Designing a helical minibinder around a tryptophan on glucosidase 2 subunit beta-like

The residue that stands out at this site is a tryptophan: a broad, flat aromatic side chain in a loop, with charged residues of both signs close by. It belongs to glucosidase 2 subunit beta-like from Percomorphaceae, and the sequence used here may be only one domain of that protein. The binder is a 90-residue helical minibinder. Everything below is computed, not measured: the structures are models, the outcomes are a model's judgment of the interface, and whether any of these designs really binds is unknown.

Target sequence: MEISDLQKKLEIDYGTDWEYLFLNGQCYKLKVYEYMYTLCPFNTVSQKSTEGTEVSLGLWGMWAGPAKNRYSQMVYENGEPCWQGGSRTTSVTLTCGTETGLRSVKEPSKCQYIMDFETPVACQPVLKQRGVHSEL

Starting design: VNSSSSSASIDEVKAALEKLGELMGEKAKADVEEMKKAAEEIKEGKGKNKKKVRDAKDRFFYLLTKLHQIATDPAQIAQVELIREMLRGQ

Predicted complex (target, then binder):
Amino acid sequence: MEISDLQKKLEIDYGTDWEYLFLNGQCYKLKVYEYMYTLCPFNTVSQKSTEGTEVSLGLWGMWAGPAKNRYSQMVYENGEPCWQGGSRTTSVTLTCGTETGLRSVKEPSKCQYIMDFETPVACQPVLKQRGVHSEL
Amino acid sequence: VNSSSSSASIDEVKAALEKLGELMGEKAKADVEEMKKAAEEIKEGKGKNKKKVRDAKDRFFYLLTKLHQIATDPAQIAQVELIREMLRGQ
């Protein structure tokens, strides 16, 4: 058994039952206006312009959900330097959906991105949190 | 048509931004002014300073998308989309 394989497991938490492991090595794309956004879970987030220039919006950081649902949010940090100063970052909210995929991308603050990522794996504990607010 | 079209395109973008400001009112005034500055920086930096142009474009589209999301009627939305198309093709 190789040390690098154990270190991967210890460094990246794929869920209590490894339910998010299948996302590793996958990339999900969404075009929003002038930009194509790519989310590669546990790796990178990027933004490509129509002219082909690509910018990092962050590197895998951590799960950042609340204590009762820590797998509801990912944080990606240390992206390309922002035109405002600092570096680009992305927060990804995982929500219940029938298919796995990137649903929305927004930049509510300069160089700070928010993504909504749907997946069936998020339905049980996230349904309880999400259902309290949005099921009406 | 290249040099003339390029110069006229930025002037047309600024005029379209003035109209957007009139349609959206005081809440958009500061953002529209900042977008005009960004458009001028794109024009001035083109062919000279790729980083300045890239930063100005990113600032411009950030603000345009922000205004798109707070636009409340079809005229405002149509003006935002026009501005987006004017800059996309240039």

The tryptophan is the target's Trp83. Around it lie two more aromatics, Tyr33 and Tyr35, the acids Glu34, Glu51, Glu80 and Glu107, and the bases Arg88, Lys106 and Lys110. The starting binder met this surface mostly with helix 3. There Asp55, Arg59 and Tyr62 packed against Trp83, Phe61 lay on Glu34 and Tyr35, and Asp58 paired with Arg88. From helix 4, Arg84 reached Tyr33 and Glu34. Each variant below was compared with the reference, meaning the best design so far, and only a variant that beat it became the new reference.

1. The first variant combined K57R/D58G/R59K/T65V, all on helix 3. If K57R/D58G/R59K/T65V were tested, it would be expected to come out far behind the reference. In the reference, Lys57 formed a salt bridge with the target's Glu51, Asp58 hydrogen-bonded to Tyr35 and paired with Arg88, Arg59 packed on Trp83, and Thr65 lay against Tyr33. The model could not place the variant with confidence, so its new contacts are unknown. Glycine has no side chain with which to replace the charge of Asp58, which may have contributed, but the four mutations cannot be separated. The reference stayed as it was.

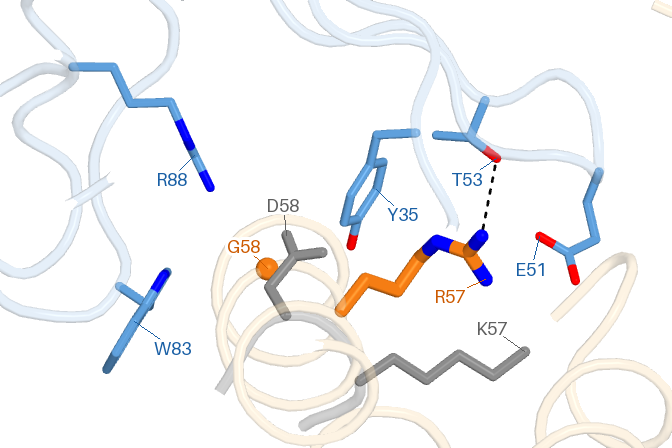
Close-up of D58G and K57R near the target's Tyr35, Glu51, Thr53, Trp83 and Arg88, with the old side chains gray, the new ones orange and the target's residues blue. In every panel, a dashed line is a polar contact in that particular model; the text goes by what most predictions agree on, which may be fewer bonds.

2. Next came Q69Y, a single mutation near the end of helix 3. As far as binding the target goes, Q69Y was predicted to be strongly detrimental. Gln69 had no steady contact with the target, so no known interaction was given up. The tyrosine variant had no reliable predicted placement either. Tyrosine is much bulkier than glutamine and may have been hard to fit here, but the contacts do not show this. The reference was kept.

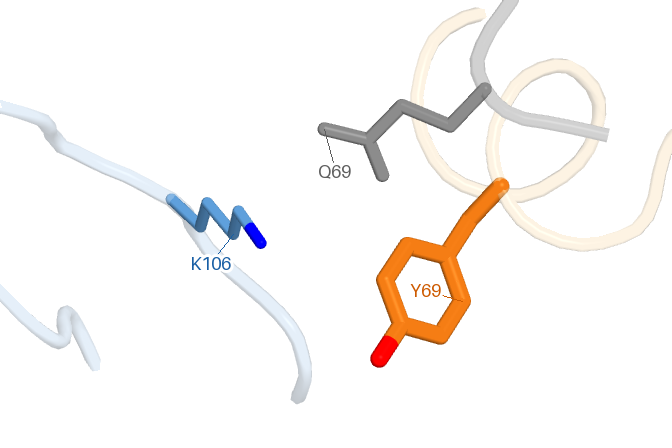
Close-up of Q69Y, with the target's Lys106 drawn.

3. R59N swapped a long, charged side chain in the middle of helix 3 for a short, polar one. R59N was worth a look, because it was predicted to improve binding to the target by a large margin. Arg59 had packed on Trp83. Asn59 kept that packing and added a hydrogen bond to the target's Lys110. Nearby, the binder's Glu34, on helix 2, gained a salt bridge with Lys110, and Tyr62 gained a hydrogen bond to the backbone of Pro108 while losing its packing on Trp83. A likely reason is charge: arginine and Lys110 are both positive, and asparagine removes that repulsion. R59N was carried forward in the new reference.

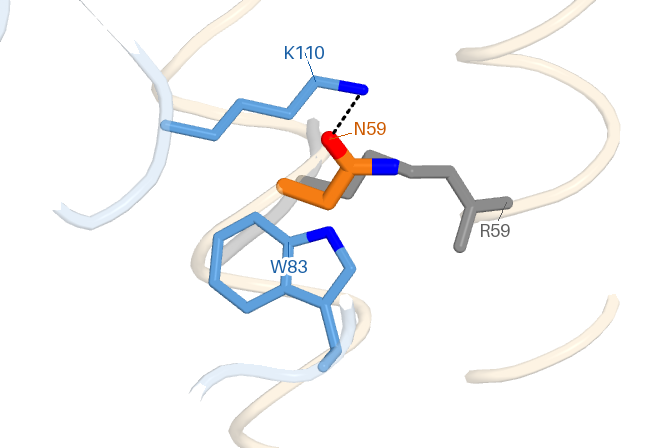
Close-up of R59N beside the target's Trp83 and Lys110.

4. D58Y was then tried alone, one position before the new asparagine. The D58Y variant was predicted to lose a great deal of affinity for the target. Asp58 had hydrogen-bonded to Tyr35, packed on Trp83 and paired with Arg88. Tyr58 packed on Tyr35, Val55 and Trp83 instead, so aromatic contact replaced a charged pair. The binder's Arg54 also lost its hydrogen bonds to Gln47 and to the backbone of Thr53, along with its packing on Val55. The loss of these polar contacts probably outweighed the added packing. Asp58 stayed in the reference.

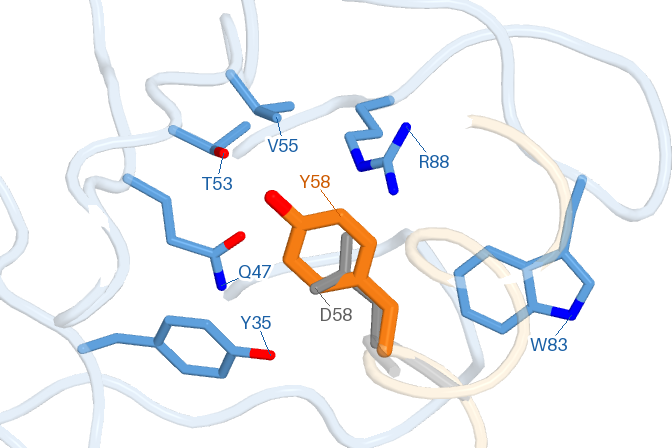
Close-up of D58Y among the target's Tyr35, Gln47, Thr53, Val55, Trp83 and Arg88.

5. The same tyrosine returned in company, as D11E/D58Y/T65N/Q69E. Note on D11E/D58Y/T65N/Q69E: binding was predicted to go up, plainly. Tyr58 made the same contacts as in the previous variant, and Arg54 lost the same ones, but Arg54 now formed a salt bridge with the target's Glu80. Thr65 had scarcely met Tyr33, whereas Asn65 packed on it and hydrogen-bonded to the target's Glu34. Glu69 hydrogen-bonded to Tyr33, where Gln69 had made no steady contact. Position 11, on helix 1, touched nothing before or after. The added polar contacts may have offset what Tyr58 cost, though no single mutation can take the credit. All four were carried forward.

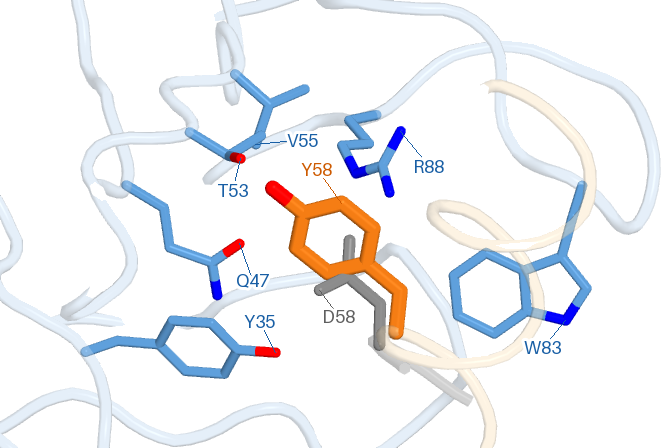
Close-up of D58Y, from the combined variant, among the target's Tyr35, Gln47, Thr53, Val55, Trp83 and Arg88.

6. Y58Q/Y62H/N65M/G89R changed three contact positions on helix 3 and one residue on helix 4. The interaction between the target and the Y58Q/Y62H/N65M/G89R variant was predicted to suffer badly. Gln58 kept its packing on Trp83 and hydrogen-bonded to Gln47 and Arg88, but lost Tyr35 and Val55. His62 no longer reached Trp83 or the backbone of Pro108, though it hydrogen-bonded to Glu107. Met65 still lay on Tyr33 but lost the hydrogen bond to Glu34, while position 89 met nothing either way. The shared theme is lost aromatic and polar contact, with the blame impossible to divide. The reference did not change.

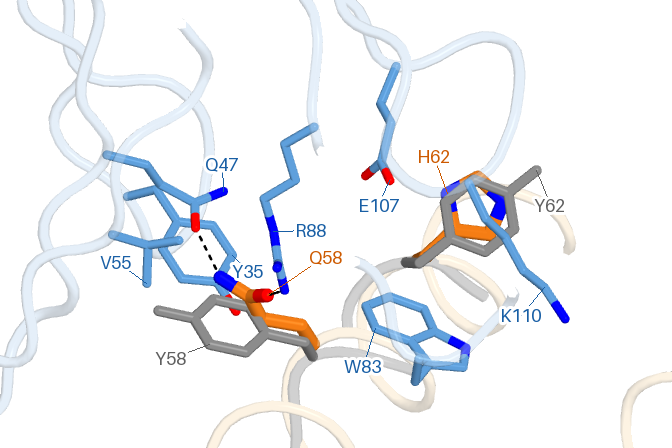
Close-up of Y58Q and Y62H near the target's Tyr35, Gln47, Val55, Trp83, Arg88, Glu107 and Lys110.

7. D55L replaced an acid on helix 3 with a greasy side chain. If D55L were tested, it would be expected to come out far behind the reference. Asp55 packed on Trp83, and the leucine variant had no trustworthy predicted pose. Leucine can also pack on a tryptophan, so the listed contact does not explain the drop. What leucine certainly lacks is the negative charge, which may matter on a surface with basic residues nearby. Asp55 remained.

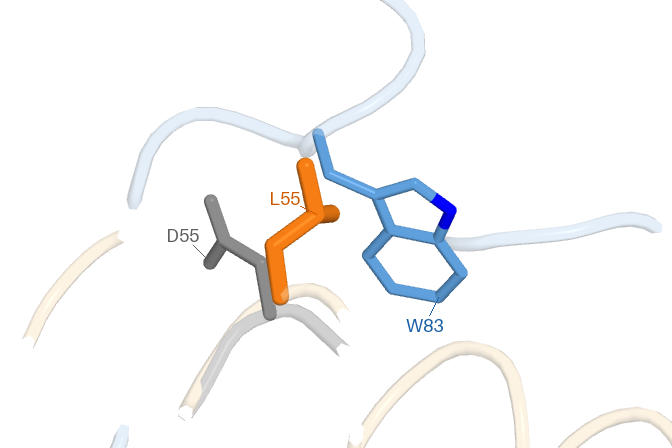
Close-up of D55L by the target's Trp83, with the variant laid onto the earlier design's pose.

8. Y58F removed only the hydroxyl group from Tyr58. As far as binding the target goes, Y58F was predicted to be strongly detrimental. Tyr58 packed on Tyr35, Val55 and Trp83, and phenylalanine keeps the aromatic ring that such packing would use. Even so, the model gave no dependable placement. The hydroxyl's polarity may count for something, but no hydrogen bond was listed for it, so the contacts leave this result unexplained. Tyr58 stayed.

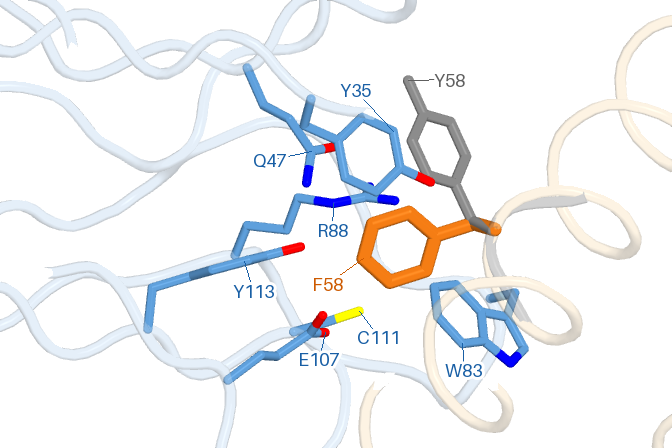
Close-up of Y58F near the target's Tyr35, Gln47, Trp83, Arg88, Glu107, Cys111 and Tyr113, with the variant laid onto the earlier design's pose.

9. E34F/K57A/N59Y/F61M altered one residue on helix 2 and three on helix 3. E34F/K57A/N59Y/F61M was worth a look, because it was predicted to impair binding to the target severely. The reference had used the binder's Glu34 to pair with Lys110, Lys57 to pair with Glu51, Asn59 to hydrogen-bond to Trp83 and Lys110, and Phe61 to pack on Glu34 and Tyr35. The variant's pose was too uncertain to show what replaced them. Phenylalanine and alanine cannot form the two salt bridges, which is a plausible part of the cause. None of the four was kept.

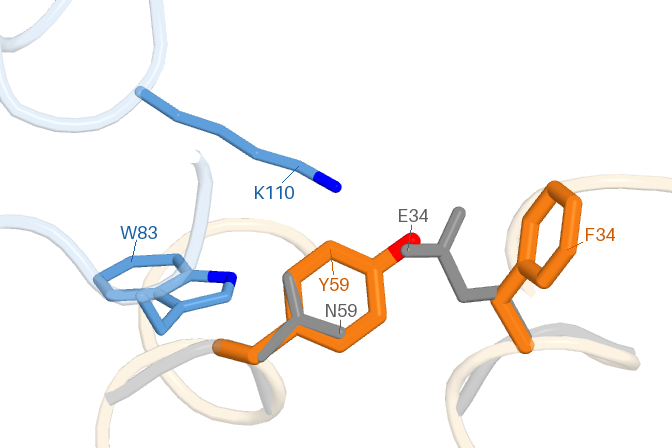
Close-up of N59Y and E34F near the target's Trp83 and Lys110, with the variant laid onto the earlier design's pose.

10. D55N/N59H/H68E/R88L spread its mutations over helices 3 and 4. The D55N/N59H/H68E/R88L variant was predicted to lose a great deal of affinity for the target. Asp55 and Asn59 both packed on Trp83, Asn59 also hydrogen-bonded to Lys110, and His68 packed on Tyr33. The binder's Arg88 only grazed Thr50. No confident arrangement emerged for the variant. D55N, like D55L, removes the negative charge at position 55, which fits the idea that the charge helps, but the other three mutations cloud the point. The reference held.

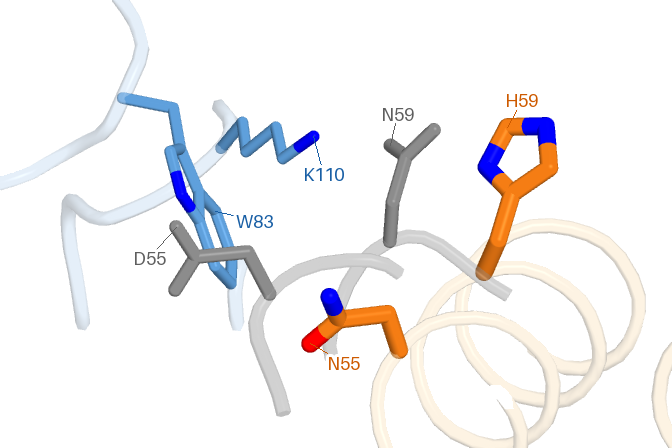
Close-up of N59H and D55N near the target's Trp83 and Lys110.

11. Y58E put an acid back at position 58. Note on Y58E: binding was predicted to go down, plainly but less drastically than with Y58F. Glu58 still packed on Trp83 and formed a salt bridge with the target's Arg88, while the contacts with Tyr35 and Val55 disappeared. The new charge pair probably did not make up for the lost aromatic packing. Tyr58 was retained.

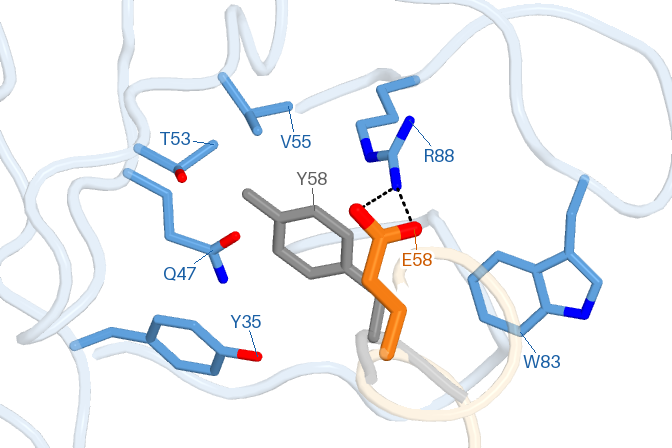
Close-up of Y58E among the target's Tyr35, Gln47, Thr53, Val55, Trp83 and Arg88.

12. R84F changed the main contact residue of helix 4. The interaction between the target and the R84F variant was predicted to suffer badly. Arg84 packed on Tyr33 and formed a salt bridge with the target's Glu34. Phenylalanine could in principle lie against a tyrosine, but it has no charge to offer Glu34, which is the likeliest reason for the fall. The model settled on no clear pose. Arg84 stayed.

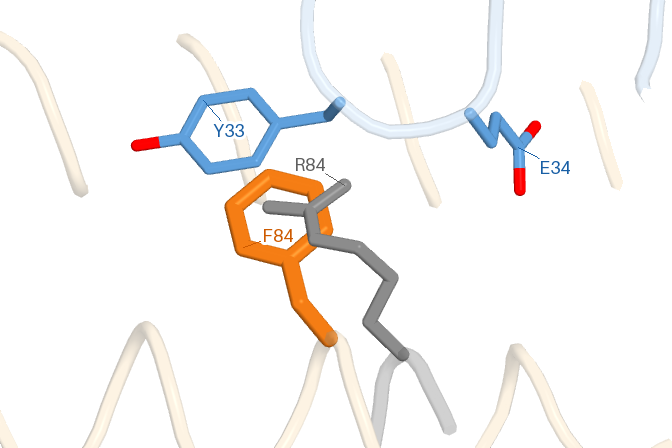
Close-up of R84F beside the target's Tyr33 and Glu34.

13. F61S replaced a large aromatic side chain on helix 3 with a small polar one. If F61S were tested, it would be expected to come out ahead of the reference, by a plain margin. Phe61 had packed on Glu34 and Tyr35. Ser61 still touched Tyr35 and hydrogen-bonded to both residues. The salt bridge between Lys57 and Glu51 disappeared, yet the prediction still improved. A small polar group probably suits an acid and a tyrosine hydroxyl better than a greasy ring does. F61S was carried forward.

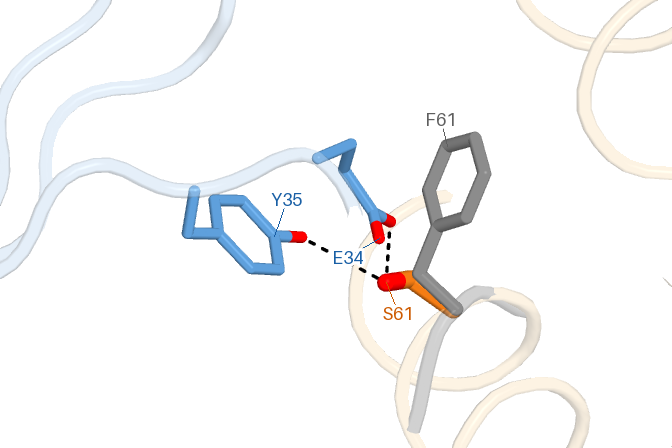
Close-up of F61S beside the target's Glu34 and Tyr35.

14. E41K reversed a charge on helix 2. As far as binding the target goes, E41K was predicted to be neutral, about level with the reference. Neither Glu41 nor Lys41 made steady contact with the target, so a small effect is unsurprising. Glu41 was kept.

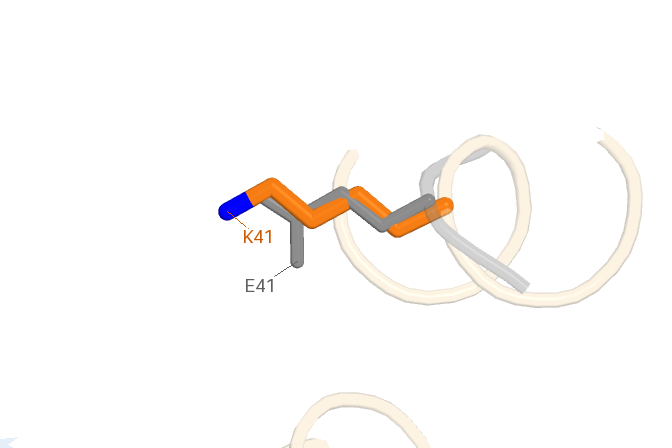
Close-up of E41K, where no target residue is near enough to be drawn.

15. R88Y returned to the binder's helix 4. R88Y was worth a look, because it was predicted to impair binding to the target, plainly though not drastically. Arg88 had only light contact with Thr50 and Glu51, whereas Tyr88 packed on the target's Glu34. More contact did not mean a better prediction. Tyrosine lacks arginine's positive charge, which may be useful near these acids. Arg88 stayed.

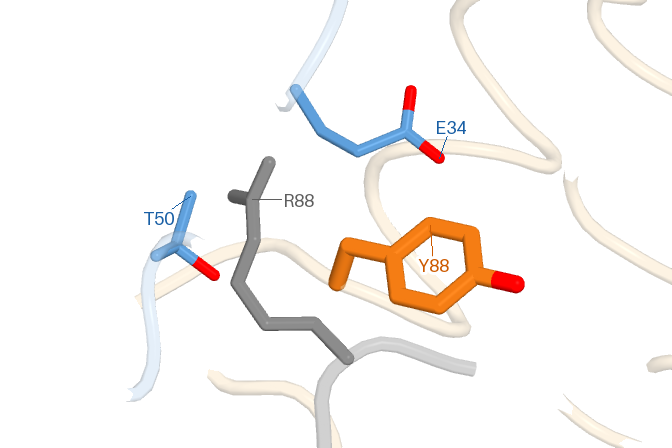
Close-up of R88Y near the target's Glu34 and Thr50.

16. R54Q/N59G/S61T/Y62V changed four contact residues on helix 3. The R54Q/N59G/S61T/Y62V variant was predicted to lose a great deal of affinity for the target. Arg54 had paired with Glu80, Asn59 had hydrogen-bonded to Trp83 and Lys110, and Ser61 had hydrogen-bonded to Glu34 and Tyr35. Tyr62 had packed on Trp83, Glu107, Ser109 and Lys110. The variant's pose was not confident. Glutamine has no charge for Glu80, glycine has no side chain, and valine has no aromatic ring, so several losses may have added up. The reference was unchanged.

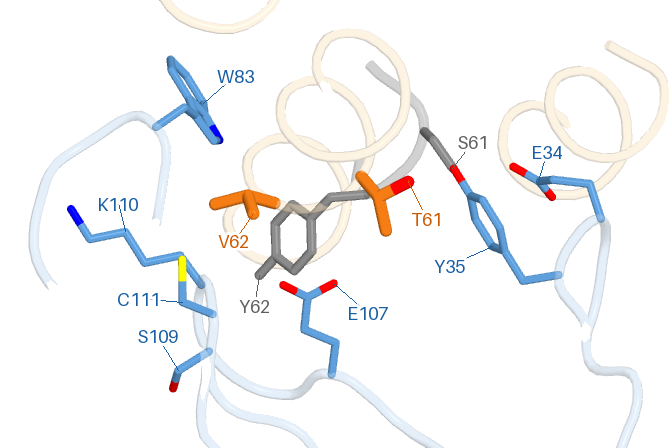
Close-up of Y62V and S61T near the target's Glu34, Tyr35, Trp83, Glu107, Ser109, Lys110 and Cys111.

The best design overall was therefore the F61S variant, which also carried R59N and D11E/D58Y/T65N/Q69E. It was predicted to be far better than the starting design, with a confident interface.

Final design: VNSSSSSASIEEVKAALEKLGELMGEKAKADVEEMKKAAEEIKEGKGKNKKKVRDAKYNFSYLLNKLHEIATDPAQIAQVELIREMLRGQ

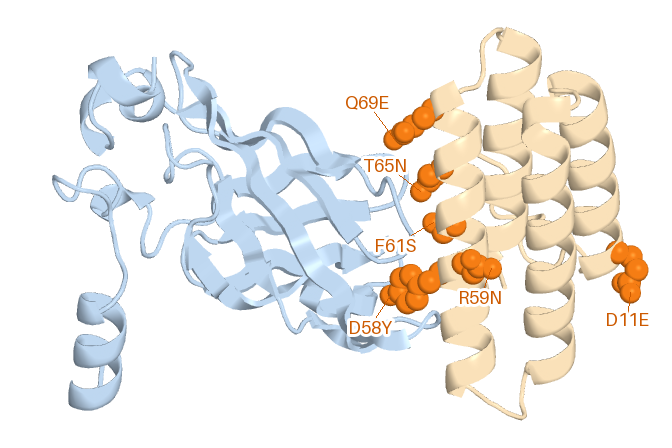
The whole final complex, with the target pale blue, the binder pale orange and the side chains that differ from the start shown as orange spheres.

What this target wants from a binder, according to the predictions, is a helix that combines aromatic packing with well-placed polar and charged groups. Around Trp83, they favor Tyr58, Asn59 and an acid at position 55. Tyr58 comes with a condition: it was predicted to hurt when introduced alone and appeared in a better design only alongside D11E, T65N and Q69E. Once it was in place, both phenylalanine and glutamate were predicted to be worse. At position 59, the clear evidence is for asparagine over arginine. Tyr62 also covers this area, but it was changed only in combinations, so its own worth is unproven.

Along Tyr33, Glu34 and Tyr35, the predictions favor small or polar side chains: serine rather than phenylalanine at 61, and, as part of a successful group, Asn65 and Glu69. Arg84 brings a positive charge to the target's Glu34, and phenylalanine was a poor substitute. Arg54 pairs with Glu80 and the binder's Glu34 with Lys110, though neither was tested alone. The salt bridge from Lys57 appears dispensable, since the design improved without it.

The predictions advise against leucine at 55, tyrosine at 69 and, more mildly, tyrosine at 88. More broadly, they caution against trading charge or polarity for greasy bulk, and against assuming that more contact means better binding.